Scientist: Which part of the target does this binder cover? The target is the Rieske-like [2Fe-2S] domain-containing protein from Vibrio, and the binder is a 64-residue minibinder.

Target sequence: MAALTKVKLCQLDDLMPFLGATVLIEGEHVALFYIPDSGVYAVQDWDPIGKAYVMSRGIVGDIDGKMCVASPLYKQHFSLKSGQCLEDDAHCLKTWQVTVDDNQVCHLVEE
Starting binder: SIFRFDYDENDDENFKKFYEFLFEYFKGDPEQLEYIEKRYKVVLGFFEGKSEEEMKKLYKELYN

Colleague: It covers a mostly greasy patch with a polar rim. Target loop residues M16, P17, F18 and L19 form one end. Strand residues I59, V60, G61 and I63 run through the middle, with C68 and A70 beside them. Target V54, R57, P72 and L73 lie toward another edge, while K75, H77 and E87 add charge and polarity. Everything here, structures and binding effects alike, is inferred by computation, not observed in an experiment.

Scientist: And how does the starting binder sit on it?

Colleague: Its first loop runs along the target's strands: binder F3 and F5 pair backbone to backbone with target D62, and the F5 side chain is buried among I59, V60, I63 and their neighbors. Helix 1 lays F18, F21, L22, Y25 and F26 over the M16–L19 loop. Helix 2 adds Y35, I36, R39 and F46. That is the first template.

Scientist: Take F21V and R39Y together, one on helix 1 and one on helix 2. Gain, loss or no change?

Colleague: Loss, and a large one by prediction. The template stays as it is. Before the change, binder F21 lies against target F18, while R39 covers target L19 and its side chain hydrogen-bonds to the backbone of G20 and S56. The variant has no reliable predicted placement, so its new contacts can't be read. A plausible reason is that valine offers less surface than phenylalanine and tyrosine lacks arginine's charge, but the pair doesn't show which mutation does the harm.

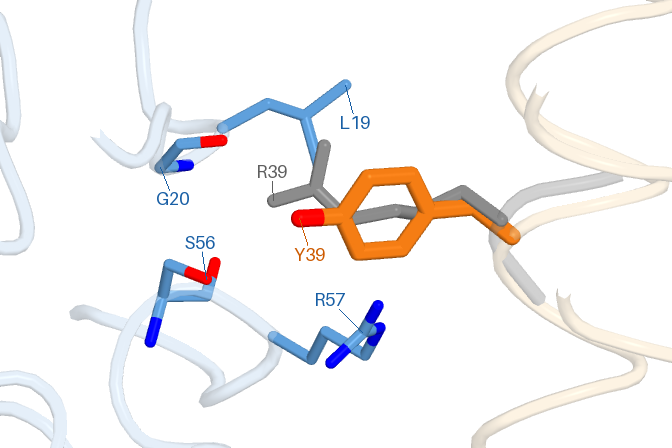
Close-up of R39Y, laid onto the earlier design's pose, with the old side chain gray, the new one orange and target residues L19, G20, S56 and R57 blue. These views use one predicted model apiece and draw its polar contacts as dashes; only those that persist from model to model count as bonds in the text.

Scientist: Next is I2N, in the opening loop. Describe the change in predicted affinity.

Colleague: Predicted affinity holds steady, so the mutation isn't carried forward. I2 touches target F18, G61 and M67; N2 keeps only M67. Asparagine is polar and suits a greasy contact less well, yet the loss costs nothing visible. This position probably contributes little.

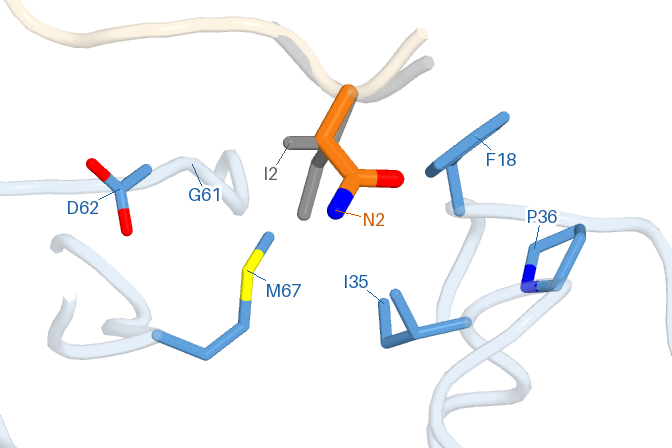
Close-up of I2N, with target residues F18, I35, P36, G61, D62 and M67.

Scientist: In a hypothetical where the template acquires L22K, in the middle of helix 1, which direction would binding move?

Colleague: Sharply downward, most likely, and the template stands. L22 nestles against target F18 and L19. With lysine there, the model no longer settles on a dependable pose. The likely reason is that a charged side chain is a poor replacement for a greasy one between two greasy target residues.

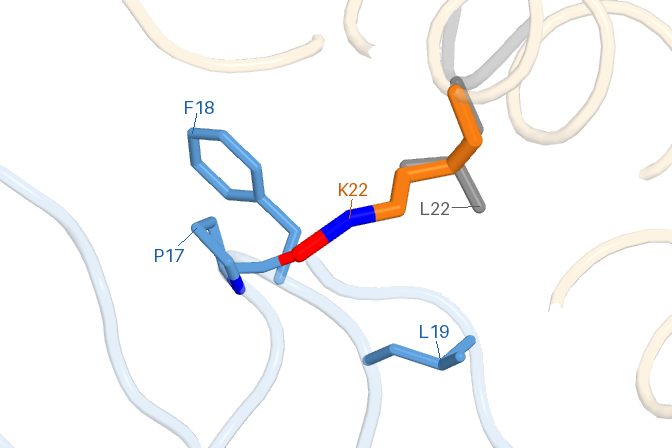
Close-up of L22K, with target residues P17, F18 and L19.

Scientist: Y25L is one helical turn further along. Does that variant gain or lose affinity compared with the template?

Colleague: It loses a great deal of affinity, according to the prediction, and Y25 stays. The tyrosine rests on target P17 and F18. The leucine variant gives no trustworthy pose, so what replaces those contacts is unknown. Leucine is still greasy, so greasiness alone doesn't seem to be enough; the flat aromatic ring may be what matters beside F18 and P17.

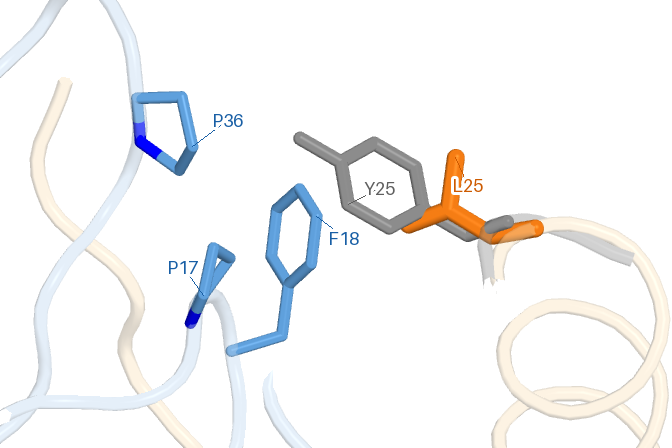
Close-up of Y25L, laid onto the earlier design's pose, with target residues P17, F18 and P36.

Scientist: Now F21W on helix 1 with Q32K on helix 2. After both mutations, how well does this binder bind?

Colleague: Probably better than before, so both are carried forward. W21 still lies on target F18, as F21 does, and K32 still touches target M16, as Q32 does. Elsewhere, binder I2 picks up target I35 and F15 picks up G58 and S71, while Y25 lets go of P17. Tryptophan's larger aromatic surface could help against F18, but the two mutations arrive together, so neither can claim the gain.

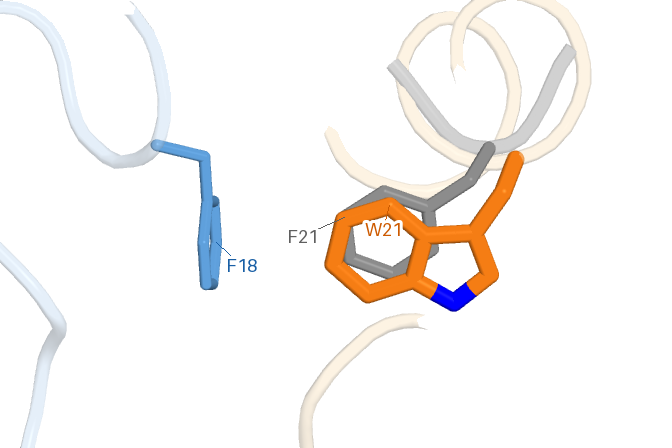
Close-up of F21W, with target residue F18.

Scientist: The template now has W21 and K32. If the Y7D variant were made, back in the opening loop, would it lose grip on the target?

Colleague: No, its predicted grip stays about the same, and the template keeps Y7. That is surprising from the contacts: Y7 lies against target I63, H77 and E87 and hydrogen-bonds to E87, whereas D7 only grazes I63. Aspartate is small and carries the same negative charge as E87, so a penalty would seem natural. The contacts don't explain why none appears.

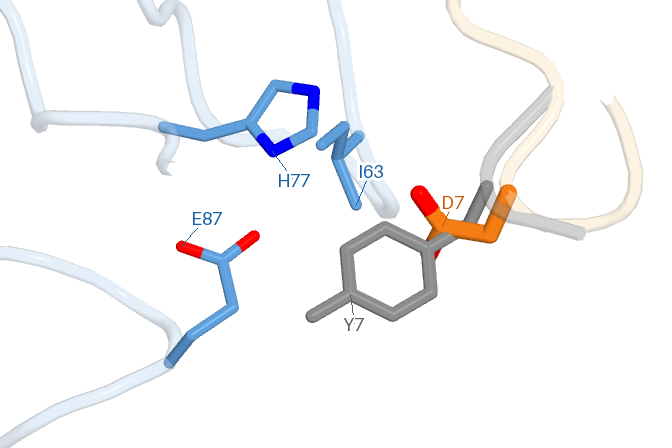
Close-up of Y7D, with target residues I63, H77 and E87.

Scientist: F46Y sits on helix 2, near target R57. Gain, loss or no change?

Colleague: Gain, by prediction, and Y46 joins the template. In the current template F46 just grazes R57. Y46 settles against target V54, P72 and L73, and binder F15 also reaches A70. Tyrosine keeps the aromatic ring and adds a polar hydroxyl, which may suit a spot where greasy residues meet a charged one.

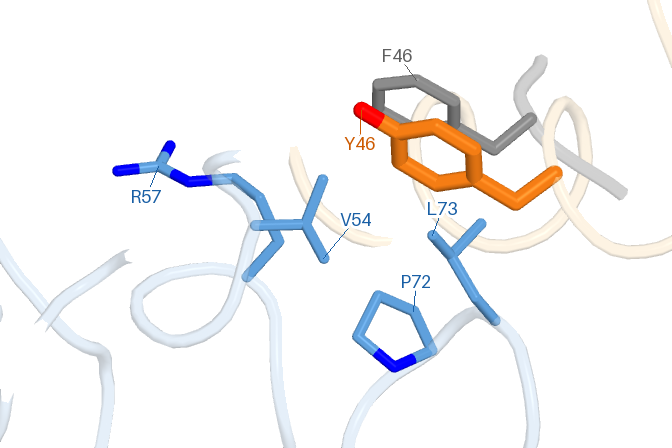
Close-up of F46Y, with target residues V54, R57, P72 and L73.

Scientist: What about Y46L at the same position? Describe the change in predicted affinity.

Colleague: Predicted affinity falls, so Y46 remains. Leucine holds V54 and touches R57, but gives up target P72 and L73, and binder F15 loses G58. Leucine is greasy but has neither ring nor hydroxyl, which probably makes it a weaker partner for this mixed patch.

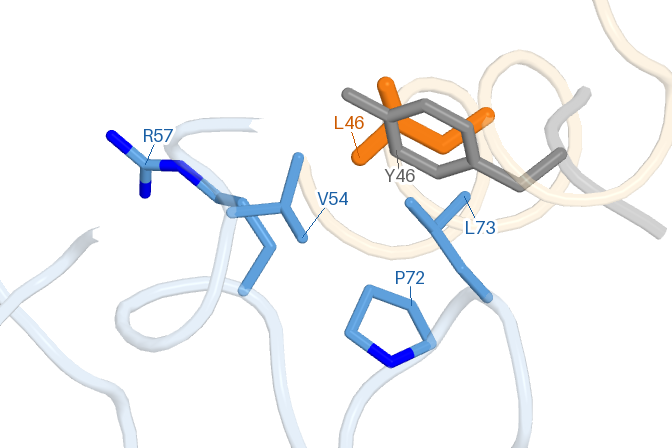
Close-up of Y46L, with target residues V54, R57, P72 and L73.

Scientist: Let's revisit I2N on the present template. In a hypothetical where it acquires that mutation, which direction would binding move?

Colleague: Probably nowhere; it stays flat, and I2 is retained. I2 now touches target F18, I35, G61 and M67, and N2 again keeps only M67. Neighboring F3 gains contact with G61, which may offset a little of the loss. Either way, this edge of the interface seems tolerant of a polar side chain.

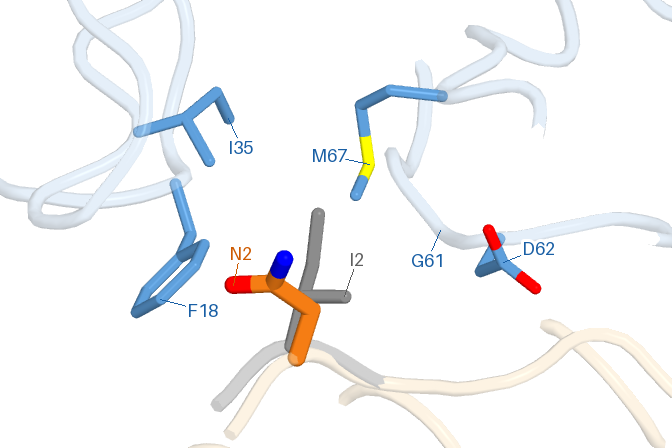
Close-up of I2N on the later template, with target residues F18, I35, G61, D62 and M67.

Scientist: Y63F is almost at the end of the chain, on helix 3. Does it gain or lose affinity compared with the template?

Colleague: It gains affinity, the prediction says, and F63 is carried forward. The odd part is that F63 itself has no steady contact with the target, where Y63 barely brushes R57. The visible change is next door: binder Y46 now packs against R57 and hydrogen-bonds to it, and binder R39 no longer sits close to that like-charged residue. Removing the hydroxyl at 63 may leave R57 freer to pair with Y46, though that is only an inference.

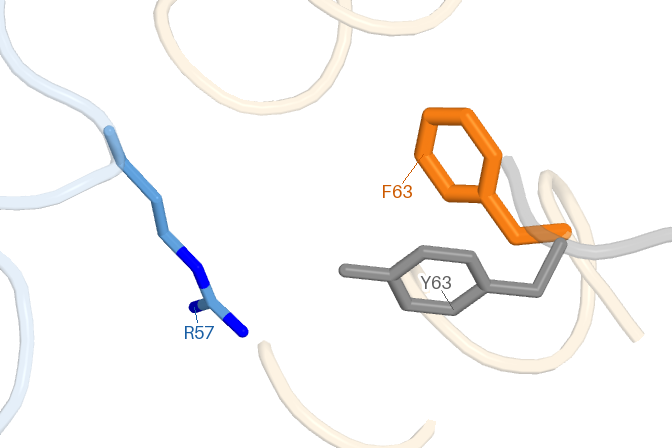
Close-up of Y63F, with target residue R57.

Scientist: After R39K, on helix 2, how well does this binder bind?

Colleague: Probably less well than before, so R39 stays. Lysine keeps the positive charge and the contact with target L19, but the side chain's hydrogen bonds to the backbone of G20 and S56 disappear. Charge alone is apparently not enough here; arginine has more hydrogen-bonding groups to offer.

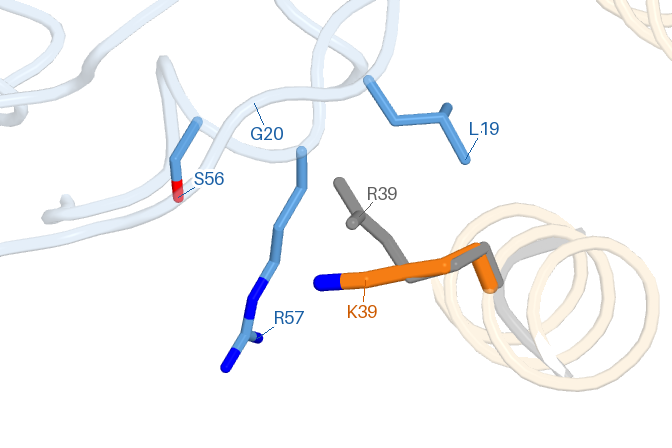
Close-up of R39K, with target residues L19, G20, S56 and R57.

Scientist: If an L22H variant were made, returning to the middle of helix 1, would it lose grip on the target?

Colleague: Yes, its grip would loosen badly, by prediction, and L22 is kept. H22 does hydrogen-bond to the backbone of target P17, but the greasy contact with F18 and L19 is gone, and binder Y35 loses L19 too. A new polar bond doesn't appear to repay the lost greasy contact.

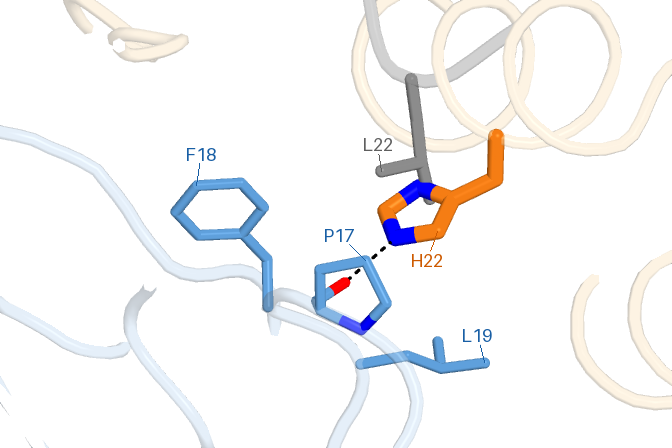
Close-up of L22H, with target residues P17, F18 and L19.

Scientist: Y7E in the opening loop, together with F26Y toward the end of helix 1. Gain, loss or no change?

Colleague: No change to speak of in the prediction, and neither mutation is adopted. Y7 gives up H77 and its hydrogen bond to E87; E7 keeps I63 but lies near the like-charged target D64. Y26 keeps M16 and swaps its packing on P17 for a side-chain hydrogen bond to that residue's backbone. Binder Y25 regains P17, while F5 loses C68 and both F18 and Y19 lose target L19. Gains and losses may cancel, but the pair can't be separated.

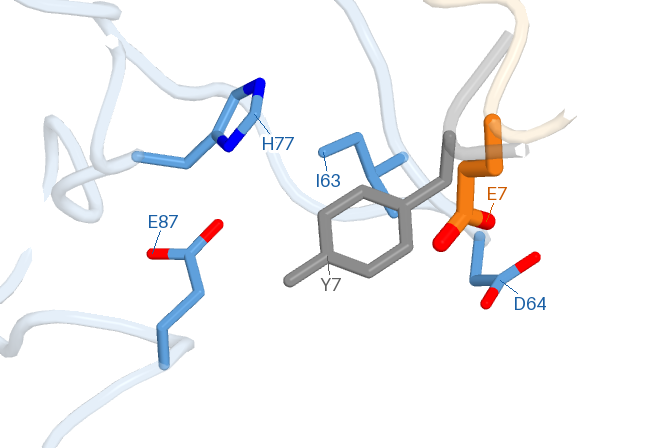
Close-up of Y7E, with target residues I63, D64, H77 and E87.

Scientist: Now R4V in the loop plus N14E on helix 1. Describe the change in predicted affinity.

Colleague: Predicted affinity holds steady, so R4 and N14 remain. Residue 4 barely meets target D62 with either side chain. N14 scarcely reaches I59, while E14 forms a hydrogen bond with H77. Binder F15 gains S71, but D11 loses K75. The new polar contact may be offset by that loss.

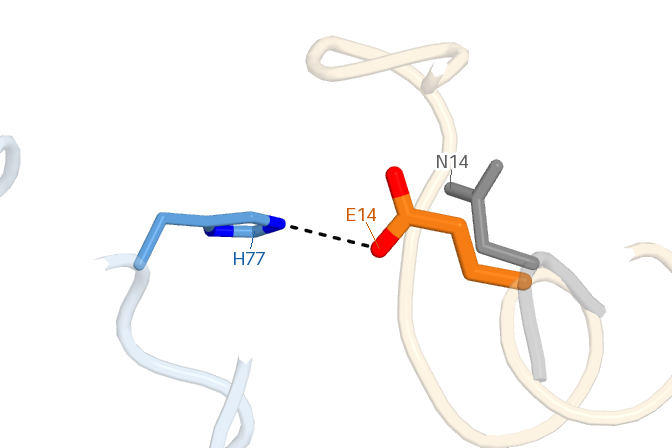
Close-up of N14E, with target residue H77.

Scientist: In a hypothetical where the template acquires K56D, on helix 3, which direction would binding move?

Colleague: Probably nowhere, and K56 stays. K56 makes no steady contact, whereas D56 forms a salt bridge with target R57, as opposite charges should. Binder E52 also gains target A52, but F47 lets go of K75. An attractive new contact evidently need not improve the predicted total.

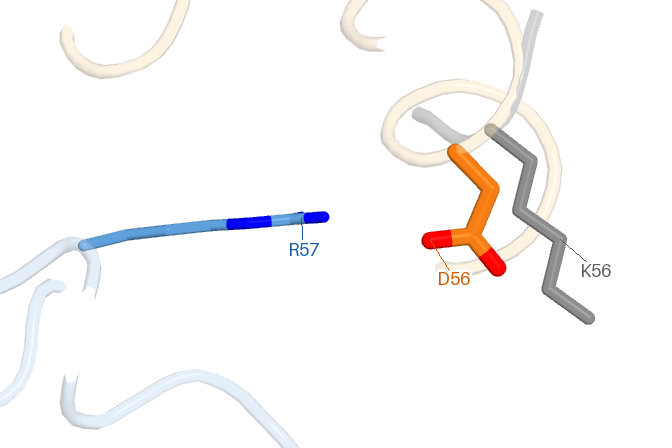
Close-up of K56D, with target residue R57.

Scientist: And F3W, in the loop beside the target's strand? Does it gain or lose affinity compared with the template?

Colleague: Neither; predicted affinity is conserved, and F3 is kept. The backbone hydrogen bond to D62 survives, since it doesn't depend on the side chain. The ring just trades G61 for I59. One aromatic seems to do about as well as the other.

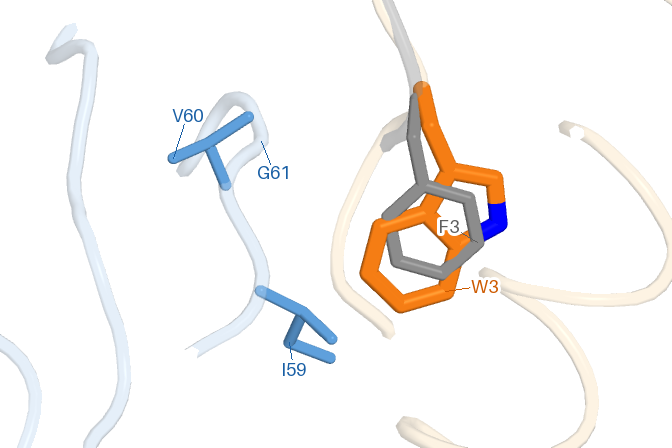
Close-up of F3W, with target residues I59, V60 and G61.

Scientist: So where does the template end up?

Colleague: It is the starting binder plus F21W, Q32K, F46Y and Y63F, and it is the best design overall. It is predicted to bind far better than the start, with a confidently modelled interface.

Final binder: SIFRFDYDENDDENFKKFYEWLFEYFKGDPEKLEYIEKRYKVVLGYFEGKSEEEMKKLYKELFN

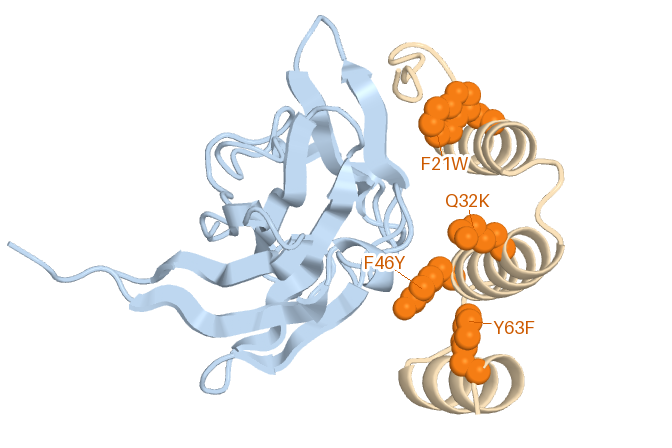
The whole final complex, with the target pale blue, the binder pale orange and the side chains that differ from the start shown as orange spheres.

Scientist: What does this target want from a binder, then?

Colleague: Above all, the predictions favor a greasy, aromatic helix over the target's M16–L19 loop. Position 22 should stay greasy: lysine and histidine both fail badly there. Position 25 favors tyrosine over leucine. At 21, a large aromatic looks sensible, but both mutations tested there came with a partner, so that advice is tentative.

Scientist: And around R57?

Colleague: Tyrosine at 46 is favored over phenylalanine and leucine, since it combines a ring with a polar group. Arginine at 39 is favored over lysine, apparently for its hydrogen bonds to the backbone of G20 and S56. Phenylalanine at 63 helps, probably indirectly.

Scientist: Where is there freedom?

Colleague: Positions 2, 3 and 7 tolerate the changes tried, as does 56, so they look like poor places to seek large gains. F5, F15 and F18 are well buried in the model but never varied, so keeping them greasy is a reading of their contacts, not a tested lesson. What to avoid is putting charge or polarity into the greasy center of helix 1, trimming its aromatic rings, or trusting a new hydrogen bond or salt bridge to raise affinity by itself.